Researcher: A phenylalanine on one strand of the target, a FixH family protein from Cohnella, lies against the framework and CDR2 of this nanobody. I have the sequences, each numbered sequentially along its chain, with no antibody scheme.

Target: MGSLLKRAIRPMALVAAVGLALWYVYSSRASALPAESSKLDGEYRITVRSPARSAAALEPSRFVVEIADRSGMPASIGRLTLKYWMPGMFCGMFTAEAERTGRAGAYAATVIPVMTGRWVLEARMTIGEKEVVVRHPFEAGRS

Starting nanobody: DVQLVESGGGLVQPGGSLRLSCAASESISDSYPYAWYRQGPGEQRELVAVILRSGIPVYADSVKGRFTISRDNAKNMVYLLMSNLRPEDTAVYYCNRDPRGPWGQGTQVTVSS

In silico complex, binder last:
Amino acid sequence: MGSLLKRAIRPMALVAAVGLALWYVYSSRASALPAESSKLDGEYRITVRSPARSAAALEPSRFVVEIADRSGMPASIGRLTLKYWMPGMFCGMFTAEAERTGRAGAYAATVIPVMTGRWVLEARMTIGEKEVVVRHPFEAGRS
Amino acid sequence: DVQLVESGGGLVQPGGSLRLSCAASESISDSYPYAWYRQGPGEQRELVAVILRSGIPVYADSVKGRFTISRDNAKNMVYLLMSNLRPEDTAVYYCNRDPRGPWGQGTQVTVSS
């Protein structure tokens, strides 16, 4: 007859192993990057937002740029340029084309990161005569 | 592991054109992306162009509008057509589908008057 202690130890060991596995997965993602980056520049808020589904290497990903004043009214912009690159690896600089959405003050950009890893998406725009720059870090995973 | 052999480099004057070729040791298909990289003197290797599995090309800004990547599955080849070449395009050019390596010997492109 097996000892009752051996029967209790096995389920506790399984719970501990699952807990360690979950903690390892969580800890591996502890440096998870923000879903959006915002900058206040005078009376305007500029927000760059990652897609809900995480970006993946060699797949198109849709990022959103929103520009609004303090009252939430969309801002008129003169130019919007979107560039992305990897700050920690050899990789060129890439331009994403901005397109209007159906919502004023909101623009979409299709970003195709060419490698897995950490990227920066830079939104550069003109509001009036002032140039505003917002940089948004993101991670591209495997596809 | 696939072997990729680069060729077609040479000496060309500014404003000139060259076509680089990348011959694969196994069949080229839509199963993999293929890319061209370059490394200039004292510089880090950088991605120049990639052709995705879908056939969509992506270019670094430094070459967009001047370079064209293409894939010919029947000939088992990937190409880089370089137009309006500039002295800063001088580099050893590499073809690869995995940037971690292994890398081939590359092909030297020199843009000089």

Modeller: That is the target's Phe94, in a greasy patch with Leu58, Ile112 and Val114. Nearby, the target's Glu59 and Lys83 pair with the binder's Arg53 and Asp61. All structures and outcomes here are computed, not measured. The best design so far serves as each mutant's parent.

Researcher: What's the likely effect of asparagine in place of the binder's Pro99 and serine in place of Gly101?

Modeller: Likely a gain in binding. In CDR3, Pro99 rests against the target's Met115, but Asn99 makes no lasting contact, and neither does position 101 before or after. The contacts don't explain the gain. Both mutations carry forward.

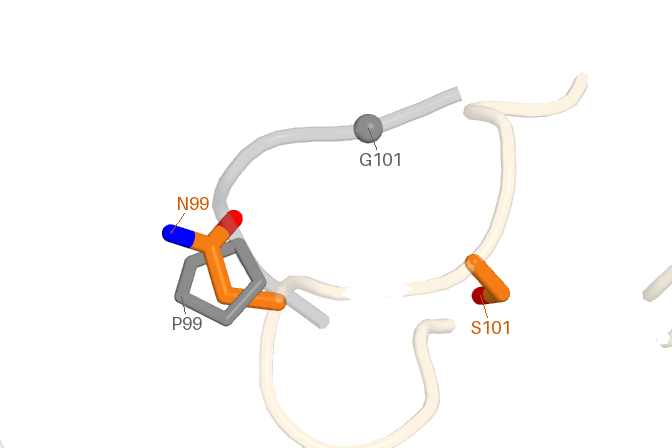
Asn99 and Ser101 in place of proline and glycine, with old side chains gray and new ones orange; target residues, blue in close-ups, are too distant to appear. Each close-up shows one of several predicted models, with close polar atoms joined by dashes; the description keeps to bonds found in a majority of the models.

Researcher: Suppose phenylalanine replaced Val50 and alanine replaced Leu52. Would the binder be poorer?

Modeller: Yes, it is predicted to be far poorer, with no reliable docking. Both CDR2 residues lean on the target's Leu58, and Leu52 also reaches Ile112. A ring may crowd one spot while alanine leaves a gap at the other.

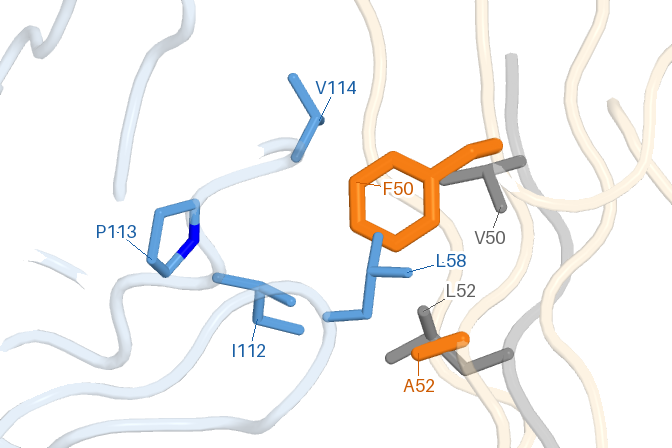
Phe50 and Ala52 in place of valine and leucine, near the target's Leu58, Ile112 and Val114.

Researcher: Where does phenylalanine in place of Val50, with tryptophan in place of Val58, stand against the parent?

Modeller: Far behind in the prediction, again without a settled position. The binder's Val58, in CDR2, fits against the target's Phe94 and Ile112. Both replacements are hydrophobic but much larger, so they may hold the surfaces apart.

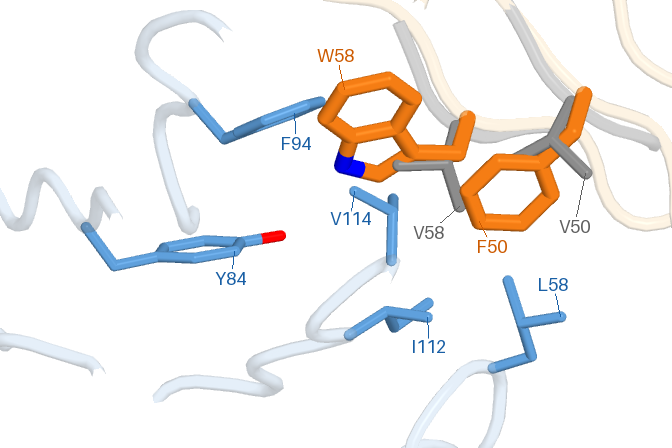
Trp58 and Phe50 in place of valines, laid onto the parent's pose near the target's Leu58, Phe94 and Ile112.

Researcher: Gain, loss or no change from threonine in place of Ser54 and leucine in place of Val58?

Modeller: A large predicted loss. Position 54 in CDR2 stays clear of the target, and Leu58 of the binder still meets Phe94 and Ile112. Elsewhere, the binder's Glu46 gains contact with the target's Cys91, while its Lys64 loses a hydrogen bond to the backbone of the target's Thr95. The longer leucine may shift how the binder sits.

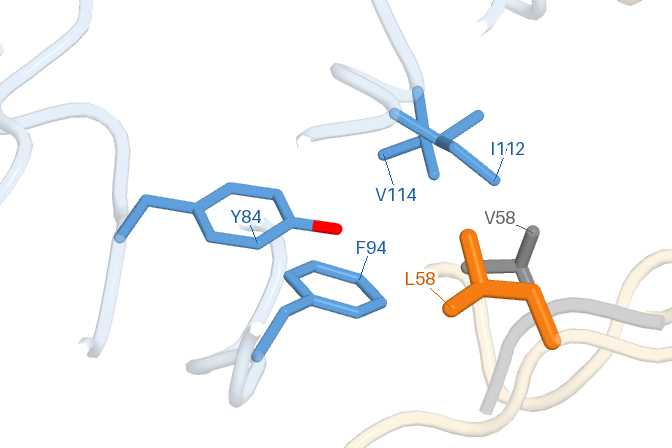
Leucine in place of the binder's Val58, near the target's Phe94, Ile112 and Val114.

Researcher: What should we expect from phenylalanine in place of Leu52 and valine in place of Asp98?

Modeller: Likely a large loss in binding, with no dependable model of the complex. Asp98, in CDR3, only grazes the target's Leu58, whereas Leu52 nestles against Leu58 and Ile112. A rigid ring may fit there badly, though either mutation could be responsible.

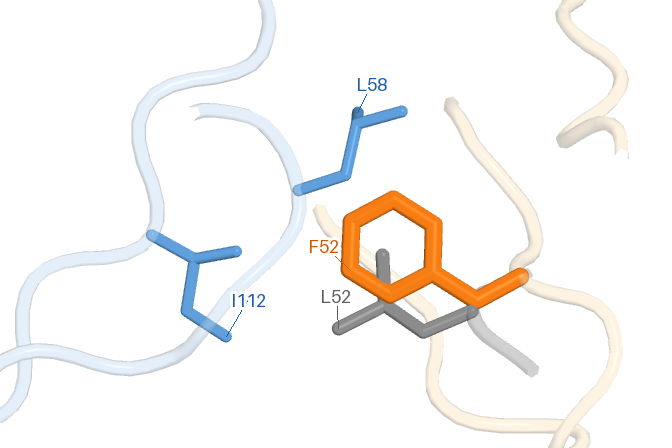
Phenylalanine in place of Leu52, near the target's Leu58 and Ile112.

Researcher: With methionine in place of Arg53 and serine in place of Asp98, would binding weaken?

Modeller: Yes, sharply by prediction, and the binder's placement becomes uncertain. Methionine is long but uncharged, so it cannot keep the salt bridge from CDR2 to the target's Glu59. That seems a greater sacrifice than Asp98's faint contact.

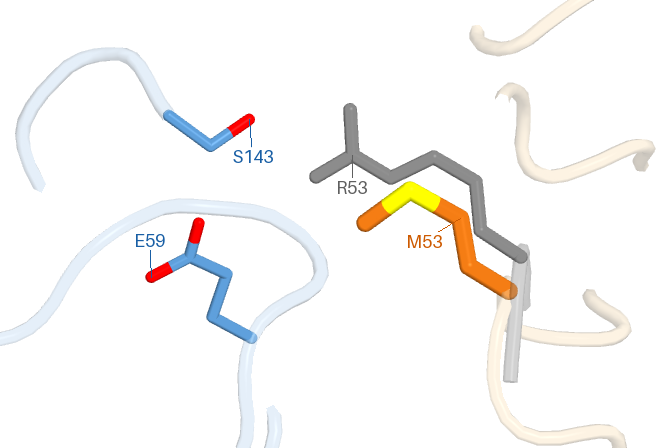
Methionine in place of Arg53, near the target's Glu59 and Ser143.

Researcher: How does lysine in place of Leu52, with tyrosine in place of Arg53, compare?

Modeller: It is predicted far behind the parent and finds no convincing fit. The positive charge moves from beside the target's Glu59 to a position facing its hydrophobic Leu58 and Ile112, which plausibly spoils both interactions.

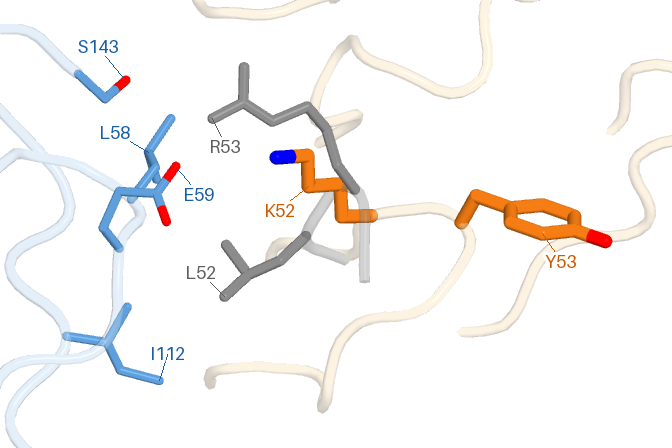
Lys52 and Tyr53 in place of leucine and arginine, laid onto the parent's pose near the target's Leu58, Glu59 and Ile112.

Researcher: Asparagine in place of Arg53 and tryptophan in place of Val58: gain, loss or no change?

Modeller: A large computed loss, without a trustworthy arrangement. Asparagine is short and neutral, so it offers the target's Glu59 no salt bridge, and tryptophan may be too bulky against Phe94 and Ile112.

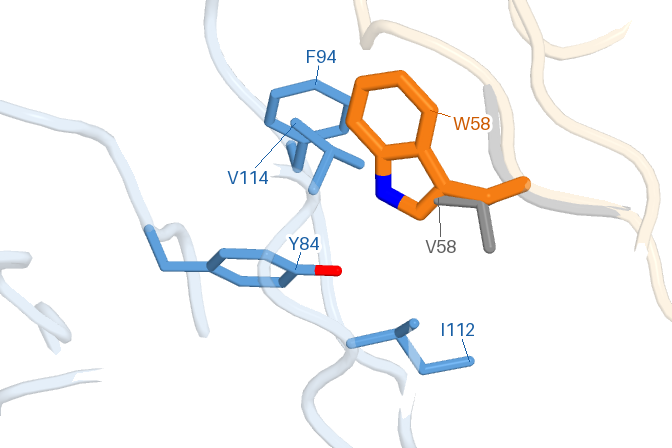
Tryptophan in place of Val58, laid onto the parent's pose near the target's Phe94, Ile112 and Val114.

Researcher: What's the likely effect of arginine in place of Pro33 and lysine in place of Arg53?

Modeller: Likely a loss in binding. In CDR1, Arg33 keeps proline's contact with the target's Leu58, takes over the salt bridge to Glu59 and hydrogen-bonds to Ser143. Lys53 is left with no stable partner. The new contacts apparently don't make up for the original arrangement.

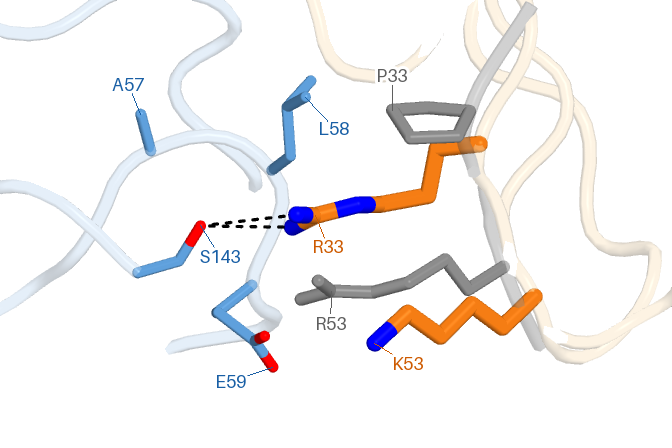
Arg33 and Lys53 in place of proline and arginine, near the target's Leu58, Glu59 and Ser143.

Researcher: Suppose isoleucine replaced Val58 and glutamate replaced Asp98. Would that be a poorer binder?

Modeller: Yes, it is predicted to be poorer. Ile58 meets the target's Phe94 and Ile112 as valine does, while Glu98 gives up the light touch on Leu58. Such small differences don't clearly explain the loss.

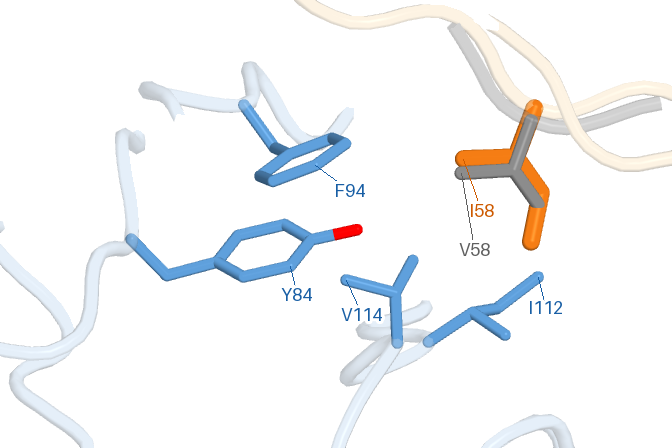
Isoleucine in place of Val58, near the target's Phe94, Ile112 and Val114.

Researcher: Where does asparagine in place of Val50, with tryptophan in place of Asp98, leave us?

Modeller: Far behind the parent in the model, with the docking unresolved. Both positions face the target's Leu58. Asparagine puts a polar group where valine packs, and tryptophan may need more room than there is.

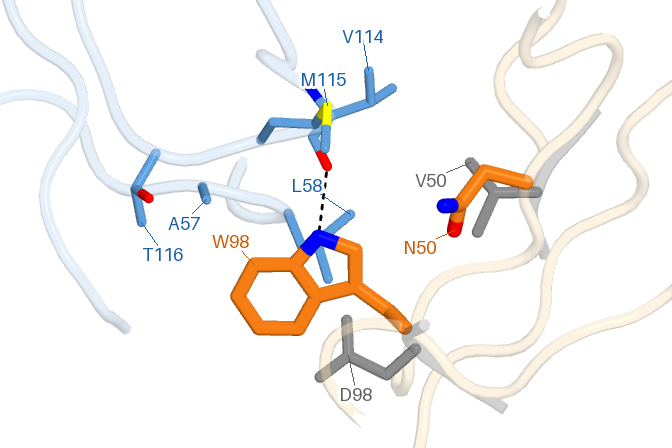
Trp98 and Asn50 in place of aspartate and valine, near the target's Leu58, Val114 and Met115.

Researcher: Gain, loss or no change from leucine in place of Arg53 and arginine in place of Tyr59?

Modeller: A predicted loss. Leu53 has no lasting contact, so the salt bridge to the target's Glu59 goes. The binder's position 59, in CDR2, only brushes the target's Phe94 either way, and Asp98 settles more closely against Leu58. The missing charge pair is the likeliest cause.

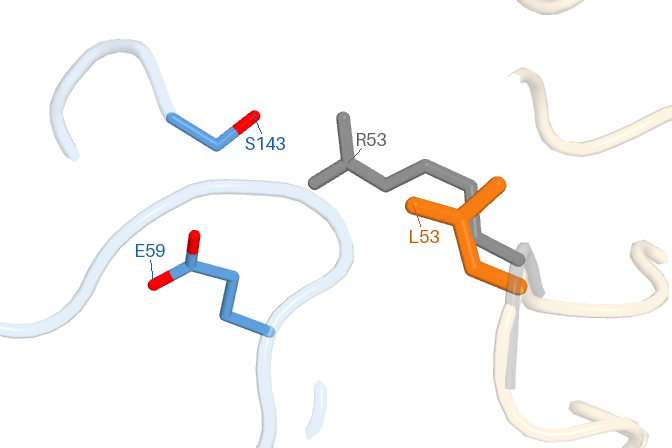
Leucine in place of Arg53, near the target's Glu59 and Ser143.

Researcher: What would alanine in place of Pro33 and isoleucine in place of Asp98 likely do?

Modeller: Likely improve binding. Ile98 packs against the target's Leu58, which aspartate only skims, while Ala33 draws back from it. Some packing also fades between binder and target: Leu47 with Phe94, Val50 with Leu58, and Asp61 with Thr95. Swapping a charge for a hydrocarbon beside a leucine plausibly outweighs that, though the two mutations can't be separated. Both join the parent.

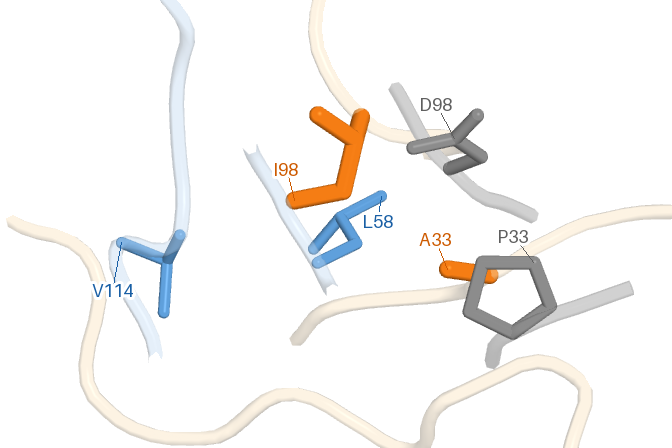
Ala33 and Ile98 in place of proline and aspartate, near the target's Leu58 and Val114.

Researcher: With asparagine in place of Asp30 and isoleucine in place of Leu52, would the binder be poorer?

Modeller: No, it is predicted to be better. Ile52 keeps the target's Leu58 and Ile112 and adds Pro60, and the framework's Leu47 returns to the target's Phe94. Position 30, in CDR1, stays off the target. Isoleucine is leucine's size but branches nearer the backbone, which may suit this surface, although Asn30 could help indirectly. Both carry forward.

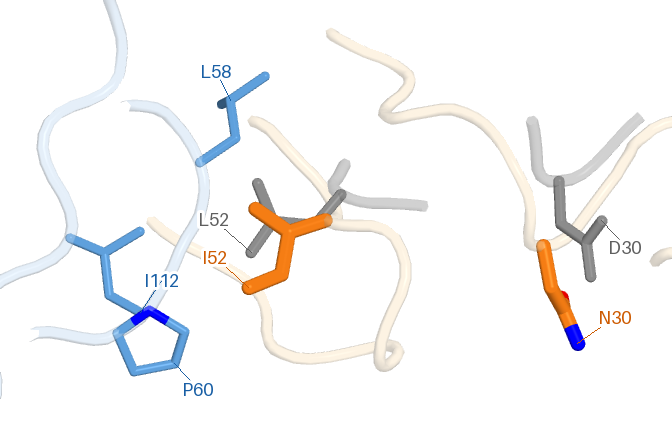
Ile52 and Asn30 in place of leucine and aspartate, with the target's Leu58, Pro60 and Ile112.

Researcher: Where does lysine in place of Arg53, with histidine in place of Tyr59, stand?

Modeller: About level with the parent in the prediction. Lys53 only grazes the target's Glu59, and His59, like tyrosine, hardly reaches Phe94. The binder's Ile56 gains packing on the target's Ile112. That and the retained positive charge may offset the lost salt bridge. Neither mutation is kept.

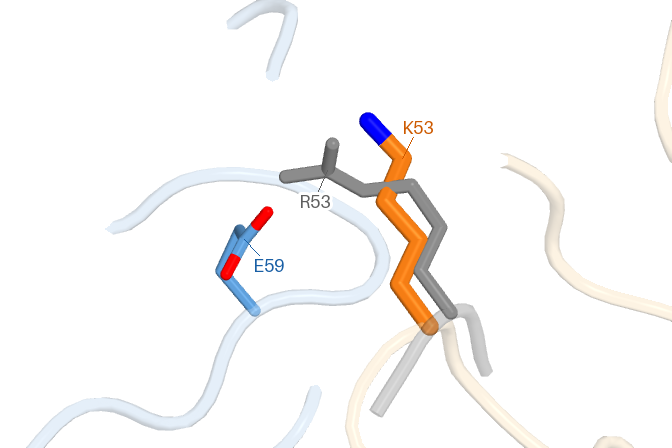
Lysine in place of Arg53, near the target's Glu59.

Researcher: Gain, loss or no change from leucine in place of Arg53 and valine in place of Ile56?

Modeller: A large predicted loss, with no credible placement. Leucine removes the charge facing the target's Glu59, and valine shortens a CDR2 side chain that only just reaches Pro60 and Ile112. Both may loosen the loop's hold.

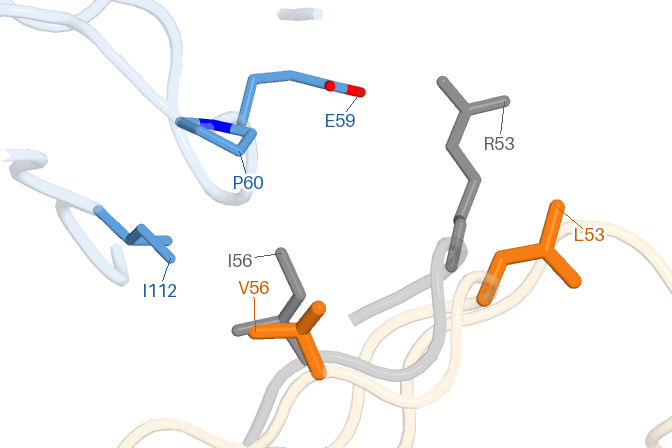
Leu53 and Val56 in place of arginine and isoleucine, laid onto the parent's pose near the target's Glu59, Pro60 and Ile112.

Researcher: What's the likely effect of phenylalanine in place of Ile52 and arginine in place of Ile98?

Modeller: Likely a large loss in binding, and no clear bound position emerges. Both isoleucines rest on the target's Leu58, with Ile52 also covering Pro60 and Ile112. A broad ring and a charged side chain probably suit that patch poorly.

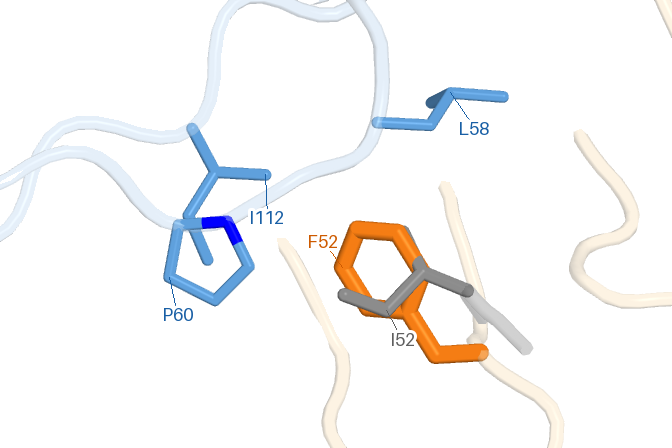
Phenylalanine in place of Ile52, near the target's Leu58, Pro60 and Ile112.

Researcher: Which design comes out best?

Modeller: The one carrying Asn30, Ala33, Ile52, Ile98, Asn99 and Ser101. It is predicted to bind far better than the start, with a confidently modelled interface.

Its sequence: DVQLVESGGGLVQPGGSLRLSCAASESISNSYAYAWYRQGPGEQRELVAVIIRSGIPVYADSVKGRFTISRDNAKNMVYLLMSNLRPEDTAVYYCNRINRSPWGQGTQVTVSS

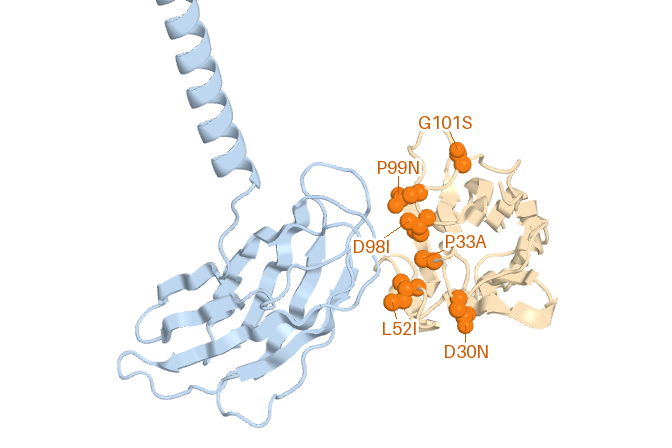
The final complex, with the target pale blue, the binder pale orange and side chains that differ from the start as orange spheres.

Researcher: So what does this target want from a binder?

Modeller: The predictions favor modestly sized aliphatic side chains over its hydrophobic patch. That means isoleucine at binder position 52 against the target's Leu58, Pro60 and Ile112, isoleucine at 98 against Leu58, and valine at 58 against Phe94 and Ile112. The framework's Leu47 and Ala60 also cover Phe94.

Around the patch, they favor charged partners. The binder's Arg53 pairs with the target's Glu59, though lysine holds level in one combination. Two framework residues, never mutated here, hold the strand side: Asp61 pairs with the target's Lys83 and hydrogen-bonds to Met93 and Thr95, while Lys64 binds Glu97 and the Thr95 backbone.

They disfavor aromatic rings at binder positions 50, 52 and 58, anything larger than valine at 58, polar or charged groups at 50 and 52, and an uncharged residue at 53. Because the mutations all come in pairs, each of those preferences is an inference.